Redesigning a nanobody against a Brucella phage connector protein

The target is the phage gp6-like head-tail connector protein from Brucella: MAVDLDRLKRHLRIEFDDEDTELEGYLAAAQGSALRYMNRDAVPAGAEAEVDAAILLIAGDLHENRERQSTVELFENRSARWLLDPYRLLRV

The starting nanobody, numbered sequentially rather than by an antibody scheme: QVQLVESGGGLVQAGGSLRLSCAASGFTLSDYLVAWFRRAPGKEREFVAAIIVRGGDEFYTDSVKGRFTISRDHAKNTVSLQMNSLRPEDTAVYYCAAVALKNDESVPPAYWGQGTRVTVSA

Here is the predicted structure of the unmutated complex.
Amino acid sequence: MAVDLDRLKRHLRIEFDDEDTELEGYLAAAQGSALRYMNRDAVPAGAEAEVDAAILLIAGDLHENRERQSTVELFENRSARWLLDPYRLLRV
Amino acid sequence: QVQLVESGGGLVQAGGSLRLSCAASGFTLSDYLVAWFRRAPGKEREFVAAIIVRGGDEFYTDSVKGRFTISRDHAKNTVSLQMNSLRPEDTAVYYCAAVALKNDESVPPAYWGQGTRVTVSA
Repeated sequence: MAVDLDRLKRHLRIEFDDEDTELEGYLAAAQGSALRYMNRDAVPAGAEAEVDAAILLIAGDLHENRERQSTVELFENRSARWLLDPYRLLRV
Repeated sequence: QVQLVESGGGLVQAGGSLRLSCAASGFTLSDYLVAWFRRAPGKEREFVAAIIVRGGDEFYTDSVKGRFTISRDHAKNTVSLQMNSLRPEDTAVYYCAAVALKNDESVPPAYWGQGTRVTVSA
């Protein structure tokens, strides 16, 4: 995954290190959600950049929703799903 | 009222350059990820590059790294794709899409442009 803490912090306009552990957690959760949505164990070859963009969107959504103290299903991020849909595997 | 329009396509010899532009009207790109996709005849749509307009974070598929550069112009409400060292394999119709950063059910997850044709001759 080429999306790292620094890229997420730039996306969210976060300048301080106080939340670094929480932000790493959002990145890990976002990666897991993307893989789960695609029904895959790993990012498909050649899809890395588009999947990384989706991961950044999901992680940003997780951070935004932290202030509302609610659980939001990550599959409901329509923009991230729009990016991931081409790589989705059908369940057998 | 909401519109994305691509421009800058054309015919160019291998090794040449083209600059594509994606202009938005009816909305600002600052709340969007703008992505370029391409589709060659007989092939599926391929992701090329993207930029998160507000923060400037860039994404490139491996086959274009070092040759293509995506950029934004806030004043013109445009995103551009500078394509250098073009190869025949880059021949395709290029589309831009504006992908909403926020999960908002009141808007579509993405807006598409109409496409601009790029032909790279050997």

All structures and binding effects here come from computation, not from measurement.

Problem: Does the F59L+A97S+N103T variant outperform the starting design, our first incumbent, at binding?

Solution: No, it is predicted to underperform badly. In the incumbent, F59 of CDR2 rests against target R7, D52, A53 and L56. In CDR3, A97 touches target W82, while N103 hydrogen-bonds to the backbone of target E76 and R78 and leans on N77. The variant cannot be placed reliably on the target, and any of the three substitutions could be responsible.

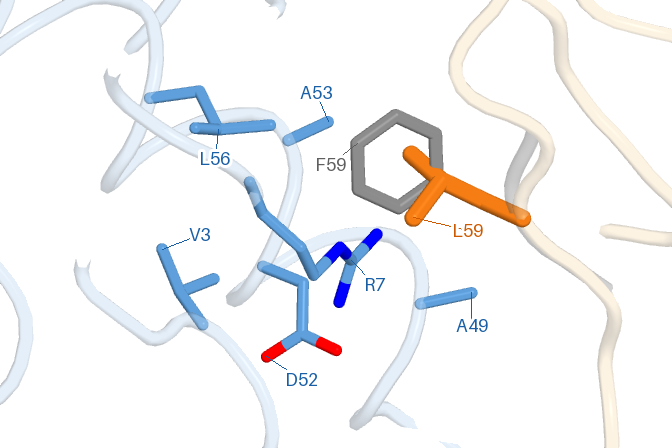
F59L among target V3, R7, A49, D52, A53 and L56, with the old side chain gray, the new one orange and the target's residues blue. Throughout, dashed lines are the polar contacts of just the one model drawn; the text counts only contacts that most of the models share.

Problem: Does F59R make this binder stickier to the target?

Solution: No, it is predicted to be far less sticky, with no dependable binding pose. Arginine might in principle pair with target D52, but it also brings a positive charge toward target R7 and replaces the ring covering nonpolar A53 and L56. That patch probably suits an uncharged, hydrophobic side chain.

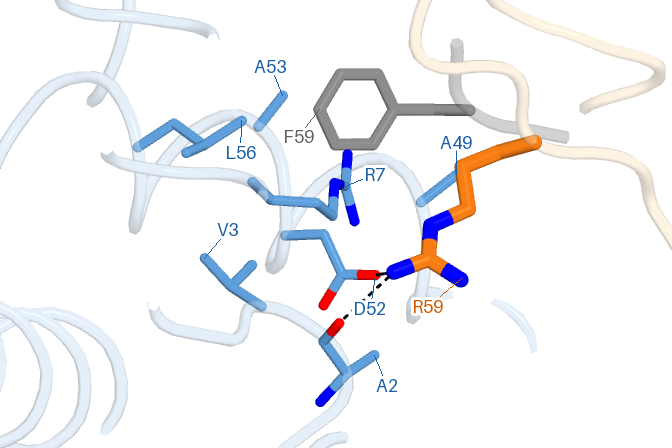
F59R with target A2, V3, R7, A49, D52, A53 and L56.

Problem: Is the V99N variant a stronger or weaker binder than the incumbent?

Solution: Neither, it is modelled as about on par and is not kept. V99 in CDR3 sits against S79, W82 and L83 on a target helix. Asparagine keeps the W82 contact and forms a backbone hydrogen bond with S79. Binder L33 and A35 now reach W82 too, but other contacts go, including binder N103's bond to target E76. The gains and losses may cancel.

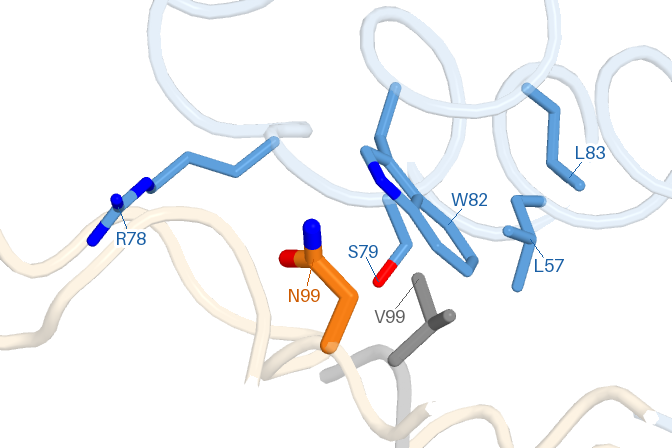
V99N beside target L57, R78, S79, W82 and L83.

Problem: If we make E58T, do we lose affinity?

Solution: No, predicted affinity is kept, though without a gain the incumbent stays. This CDR2 position holds target R7 through a backbone hydrogen bond, which either residue can supply, and that may explain the tolerance. Elsewhere, binder D57 gains a salt bridge to target R10, and framework residue F37 loses touch with target E50.

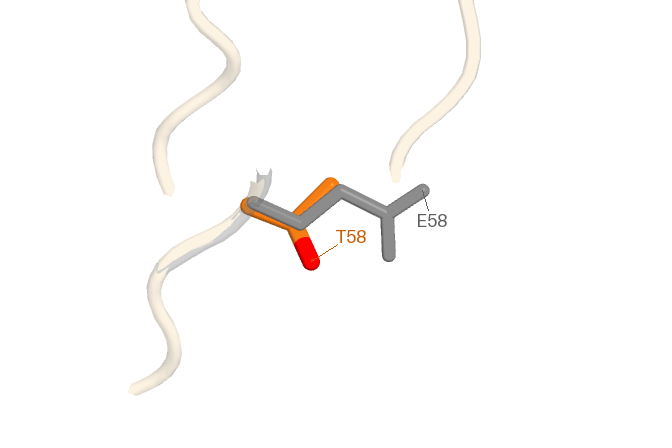
A close view of the binder's E58T substitution.

Problem: Does the R54Y variant outperform the incumbent at binding?

Solution: No, they are predicted to perform alike, so R54 remains. This CDR2 arginine lies near another positive charge, R13 in a target loop. Tyrosine removes that pairing and both hydrogen-bonds to R13 and lies against it. The chemistry looks friendlier, and the contacts do not explain why no benefit follows.

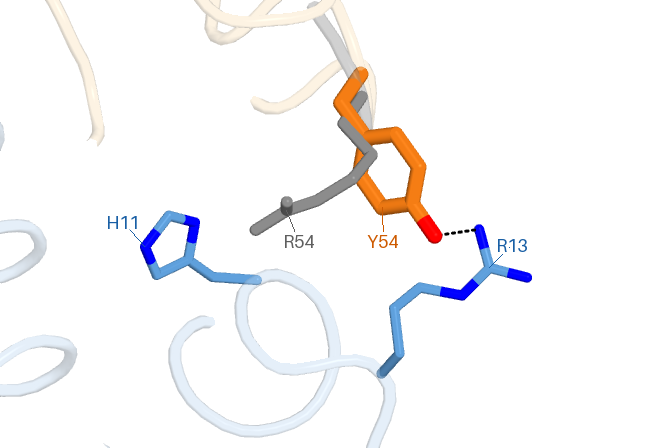
R54Y next to target H11 and R13.

Problem: Does D57R+V99K+E105I make this binder stickier to the target?

Solution: No, it is computed to be much less sticky, and its position on the target becomes uncertain. D57 in CDR2 forms a salt bridge with target R7, so arginine there could turn attraction into repulsion. V99K puts a long, charged side chain where valine meets hydrophobic target W82 and L83. E105 in CDR3 only grazes target R78. The first two substitutions are the likelier culprits, but neither is isolated.

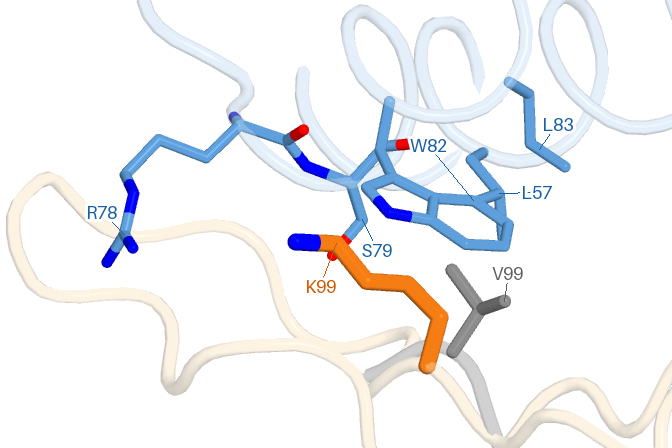
V99K, with the variant laid onto the earlier design's pose, near target L57, R78, S79, W82 and L83.

Problem: Is the A97L+E105F+V107D variant a stronger or weaker binder than the incumbent?

Solution: Weaker, according to the prediction. All three substitutions are in CDR3. A97 fits against target W82, whereas the larger leucine hardly meets it. V107 has a backbone hydrogen bond to target R78 that aspartate loses, without forming a salt bridge in return. Position 105 stays at the margin of R78 either way, and binder F37 loses target E50 and W82. The fit seems to loosen, though no single substitution can be blamed.

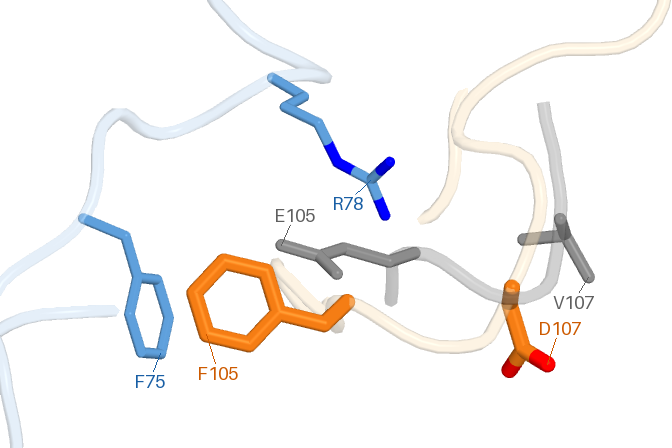
E105F and V107D with target F75 and R78.

Problem: If we make F59W+V99I+A100N, do we lose affinity?

Solution: Yes, predicted affinity falls steeply, and no trustworthy complex emerges. Each substitution enlarges a residue already in contact: F59 at the patch around target A53 and L56, V99 against target W82 and L83, and A100 at its backbone hydrogen bond to target S79. Crowding is a reasonable guess, but this variant cannot tell us where.

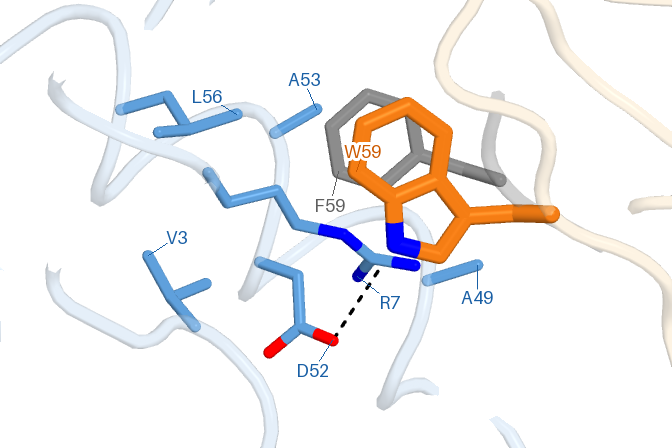
F59W among target V3, R7, A49, D52, A53 and L56.

Problem: Does the K102H variant outperform the incumbent at binding?

Solution: No, their modelled binding is alike, and lysine stays. K102 in CDR3 only brushes target E64 and S79, and histidine only brushes E64, so there is probably little to lose by shortening the side chain and weakening its charge. Meanwhile, binder D57 picks up target L56, and binder A97 loses its packing with target W82.

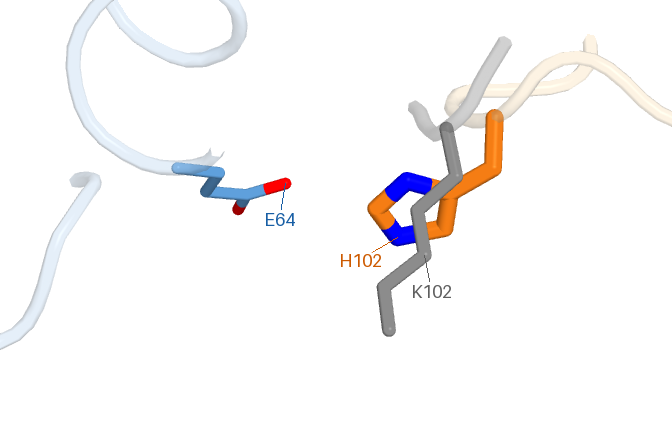
K102H near target E64.

Problem: Does V99A make this binder stickier to the target?

Solution: Yes, it is predicted to be stickier, and it becomes the incumbent. Alanine gives up valine's contact with target L83 but still meets S79 and W82. Binder L101 gains a backbone hydrogen bond to target N77 and binder D57 reaches target L56, while binder F37 loses target E50. A smaller side chain may let CDR3 settle more comfortably against the helix. That would also fit the neutral result for asparagine, which is close to valine in size.

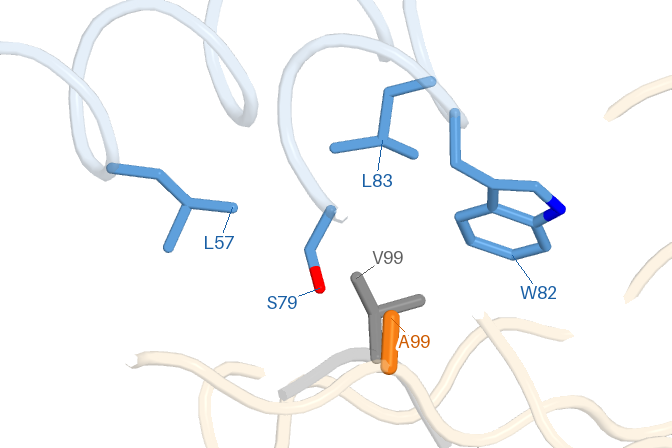
V99A beside target L57, S79, W82 and L83.

Problem: Is the F59K variant a stronger or weaker binder than the incumbent, which now carries V99A?

Solution: Far weaker in the prediction, with no reliable pose to inspect. The incumbent's F59 covers target D52, A53 and L56. Lysine offers a flexible chain with a charged tip in place of a flat, nonpolar face. As with arginine, the chance of pairing with D52 apparently cannot make up for the ring.

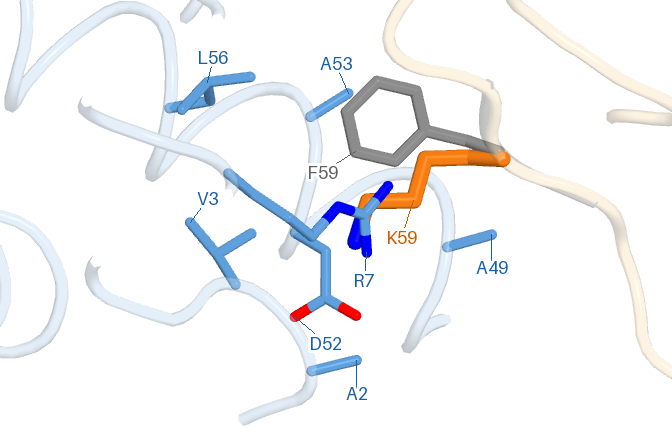
F59K, with the variant overlaid on the earlier design's pose, among target A2, V3, R7, A49, D52, A53 and L56.

Problem: If we make F59I, do we lose affinity?

Solution: Yes, computed affinity drops sharply. Isoleucine touches target A49 and A53 but loses phenylalanine's contacts with D52 and L56. Binder D57 also loses L56, and binder N103 loses its bond to the backbone of target R78. Because isoleucine is itself hydrophobic, this suggests that the patch needs the shape and reach of the phenyl ring as well as its greasiness.

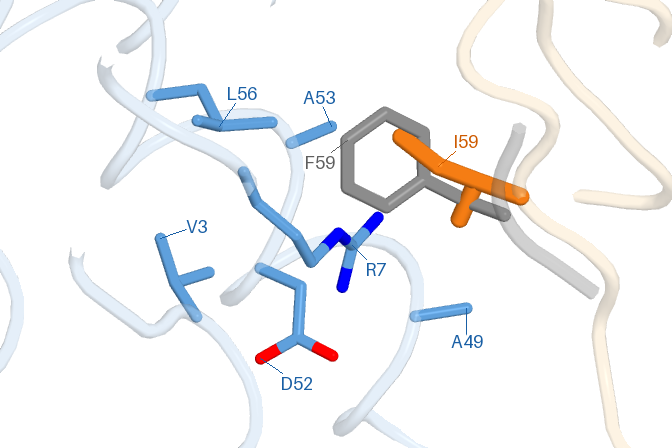
F59I with target V3, R7, A49, D52, A53 and L56.

Problem: Does the P109V variant outperform the incumbent at binding?

Solution: Yes, it is predicted to outperform, and P109V joins V99A in the incumbent. Before the substitution, this CDR3 proline rests on target R78, while valine spans both R78 and W82. Binder D57 adds a salt bridge to target R10, and binder A99 loses target S79. Valine's branched side chain or freer backbone may improve the fit. Simply touching W82 is unlikely to be the whole reason, since proline does that in the starting design.

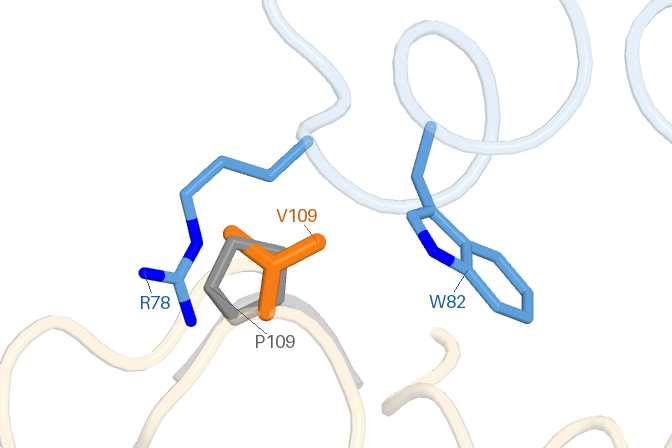
P109V beside target R78 and W82.

Problem: Does A100P make this binder stickier to the target?

Solution: No, it is modelled as about equally sticky, and the incumbent stands. The backbone hydrogen bond from this CDR3 position to target S79 survives, and no other contacts change. Proline restricts the backbone and has no amide hydrogen to donate, but its carbonyl can still accept a bond, so the loop seems able to accommodate it.

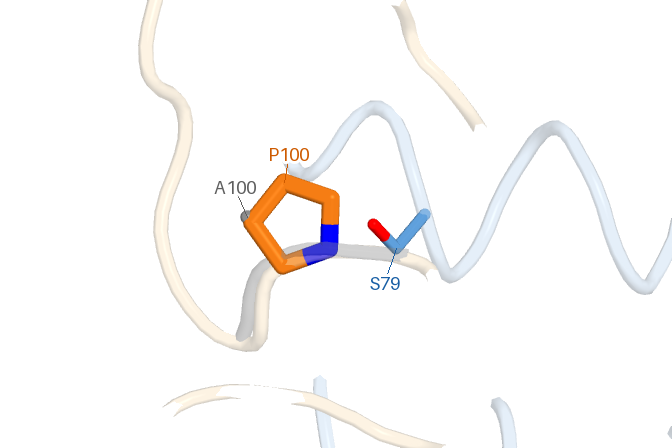
A100P next to target S79.

Problem: Is the I52V variant a stronger or weaker binder than the incumbent?

Solution: Neither, its predicted binding is about level, so the incumbent is unchanged. I52 in CDR2 lies against target H11 and L56. Valine, one carbon smaller, only skims those residues and target L57. The lost packing apparently contributes little, in contrast to that of binder F59, which shares L56.

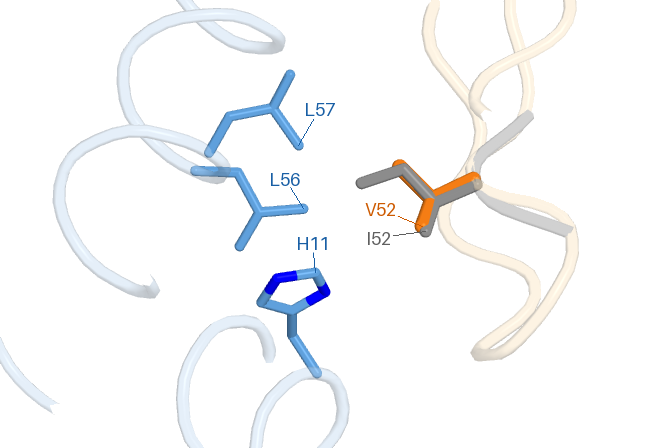
I52V near target H11, L56 and L57.

Problem: If we make I52V+E58T+A100P, do we lose affinity?

Solution: No, we gain predicted affinity, and all three substitutions enter the incumbent. V52 has only glancing contact with target H11 and L56, while T58 and P100 preserve the backbone hydrogen bonds to target R7 and S79. Binder R54 now presses against target R13 despite their like charges, binder D57 loses its bridge to target R10, and binder F59 loses target R7.

These contacts do not account for the gain. Each substitution is neutral alone, although E58T's solo test is on the starting design. Small effects, perhaps including a stiffer CDR3, may add up, but the credit belongs to the combination.

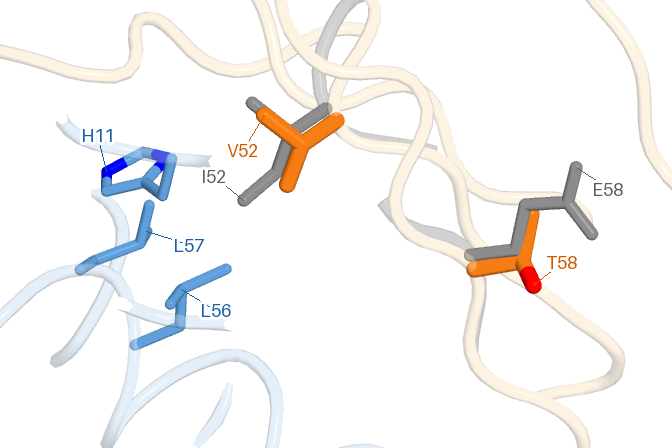
I52V and E58T with target H11, L56 and L57.

Problem: Does the D104Q variant outperform the incumbent at binding?

Solution: No, they are expected to perform alike, and D104 stays. Both residues make a backbone hydrogen bond from CDR3 to target R78, which suggests that aspartate's charge matters little here. Binder N103 loses its packing with target N77 and binder V107 its bond to R78, at no evident cost.

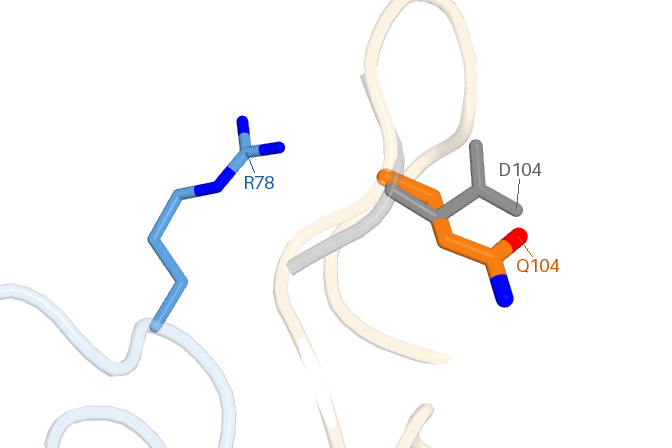
D104Q beside target R78.

Problem: Does R54L make this binder stickier to the target?

Solution: No, it is predicted to be about as sticky and is not adopted. Leucine removes the positive charge beside target R13, but also gives up most of arginine's contact with it. Since tyrosine is neutral here too, position 54 probably has little influence, perhaps because water screens the charges.

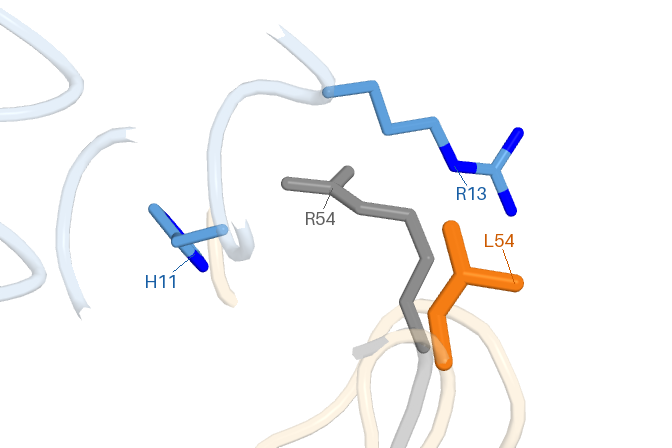
R54L near target H11 and R13.

Problem: Is the T58E+P100A+V109P variant a stronger or weaker binder than the incumbent?

Solution: Much weaker, as computed. It restores three starting residues while retaining V52 and A99. Positions 58 and 100 keep their backbone bonds to target R7 and S79, and P109 still meets target R78 and W82. Binder A99, L101 and N103 even gain contacts with target S79, L57 and E76, respectively. The contacts leave the drop unexplained, though it agrees with the earlier gains from P109V and from the combination containing E58T and A100P.

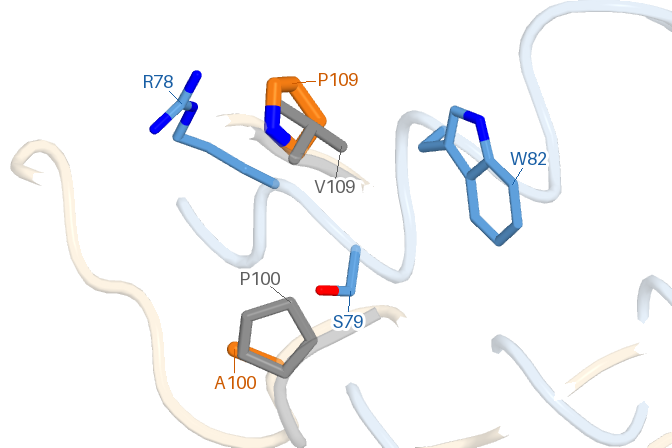
V109P and P100A with target R78, S79 and W82.

The best design overall is I52V+E58T+V99A+A100P+P109V, predicted to bind far better than the starting nanobody: QVQLVESGGGLVQAGGSLRLSCAASGFTLSDYLVAWFRRAPGKEREFVAAIVVRGGDTFYTDSVKGRFTISRDHAKNTVSLQMNSLRPEDTAVYYCAAAPLKNDESVPVAYWGQGTRVTVSA

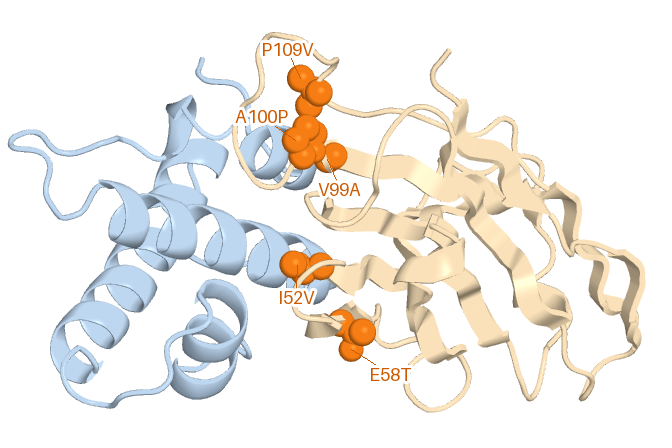
The whole final complex, with the target pale blue, the binder pale orange and the side chains that differ from the start shown as orange spheres.

The predictions favor a binder that holds two areas of this target. The first is the helical patch at target D52, A53 and L56, which prefers phenylalanine at binder position 59. Arginine, lysine and isoleucine are each very costly there, and the combinations containing leucine or tryptophan also fare badly. Nearby, binder D57 supplies a negative charge for target R7, T58 holds R7 through the backbone, and framework F47 covers target A49 and E50.

The second is the target stretch from E76 to W82. Binder F37, A97, A99, V109, A110 and W112 surround W82 with nonpolar side chains, and single substitutions support a small alanine at 99 and valine over proline at 109. Binder P100, L101, N103, D104 and V107 line target E76 to S79 with hydrogen bonds involving the backbone, so loop shape probably matters more there than charge. V52, T58 and P100 are favored as a set.

The predictions argue against replacing F59 and, less certainly because the substitutions come in groups, against a positive charge at binder position 57 or 99 or extra bulk at 97 or 99. Binder positions 54, 102 and 104 tolerate the substitutions tried, but none of those brings a predicted gain in binding.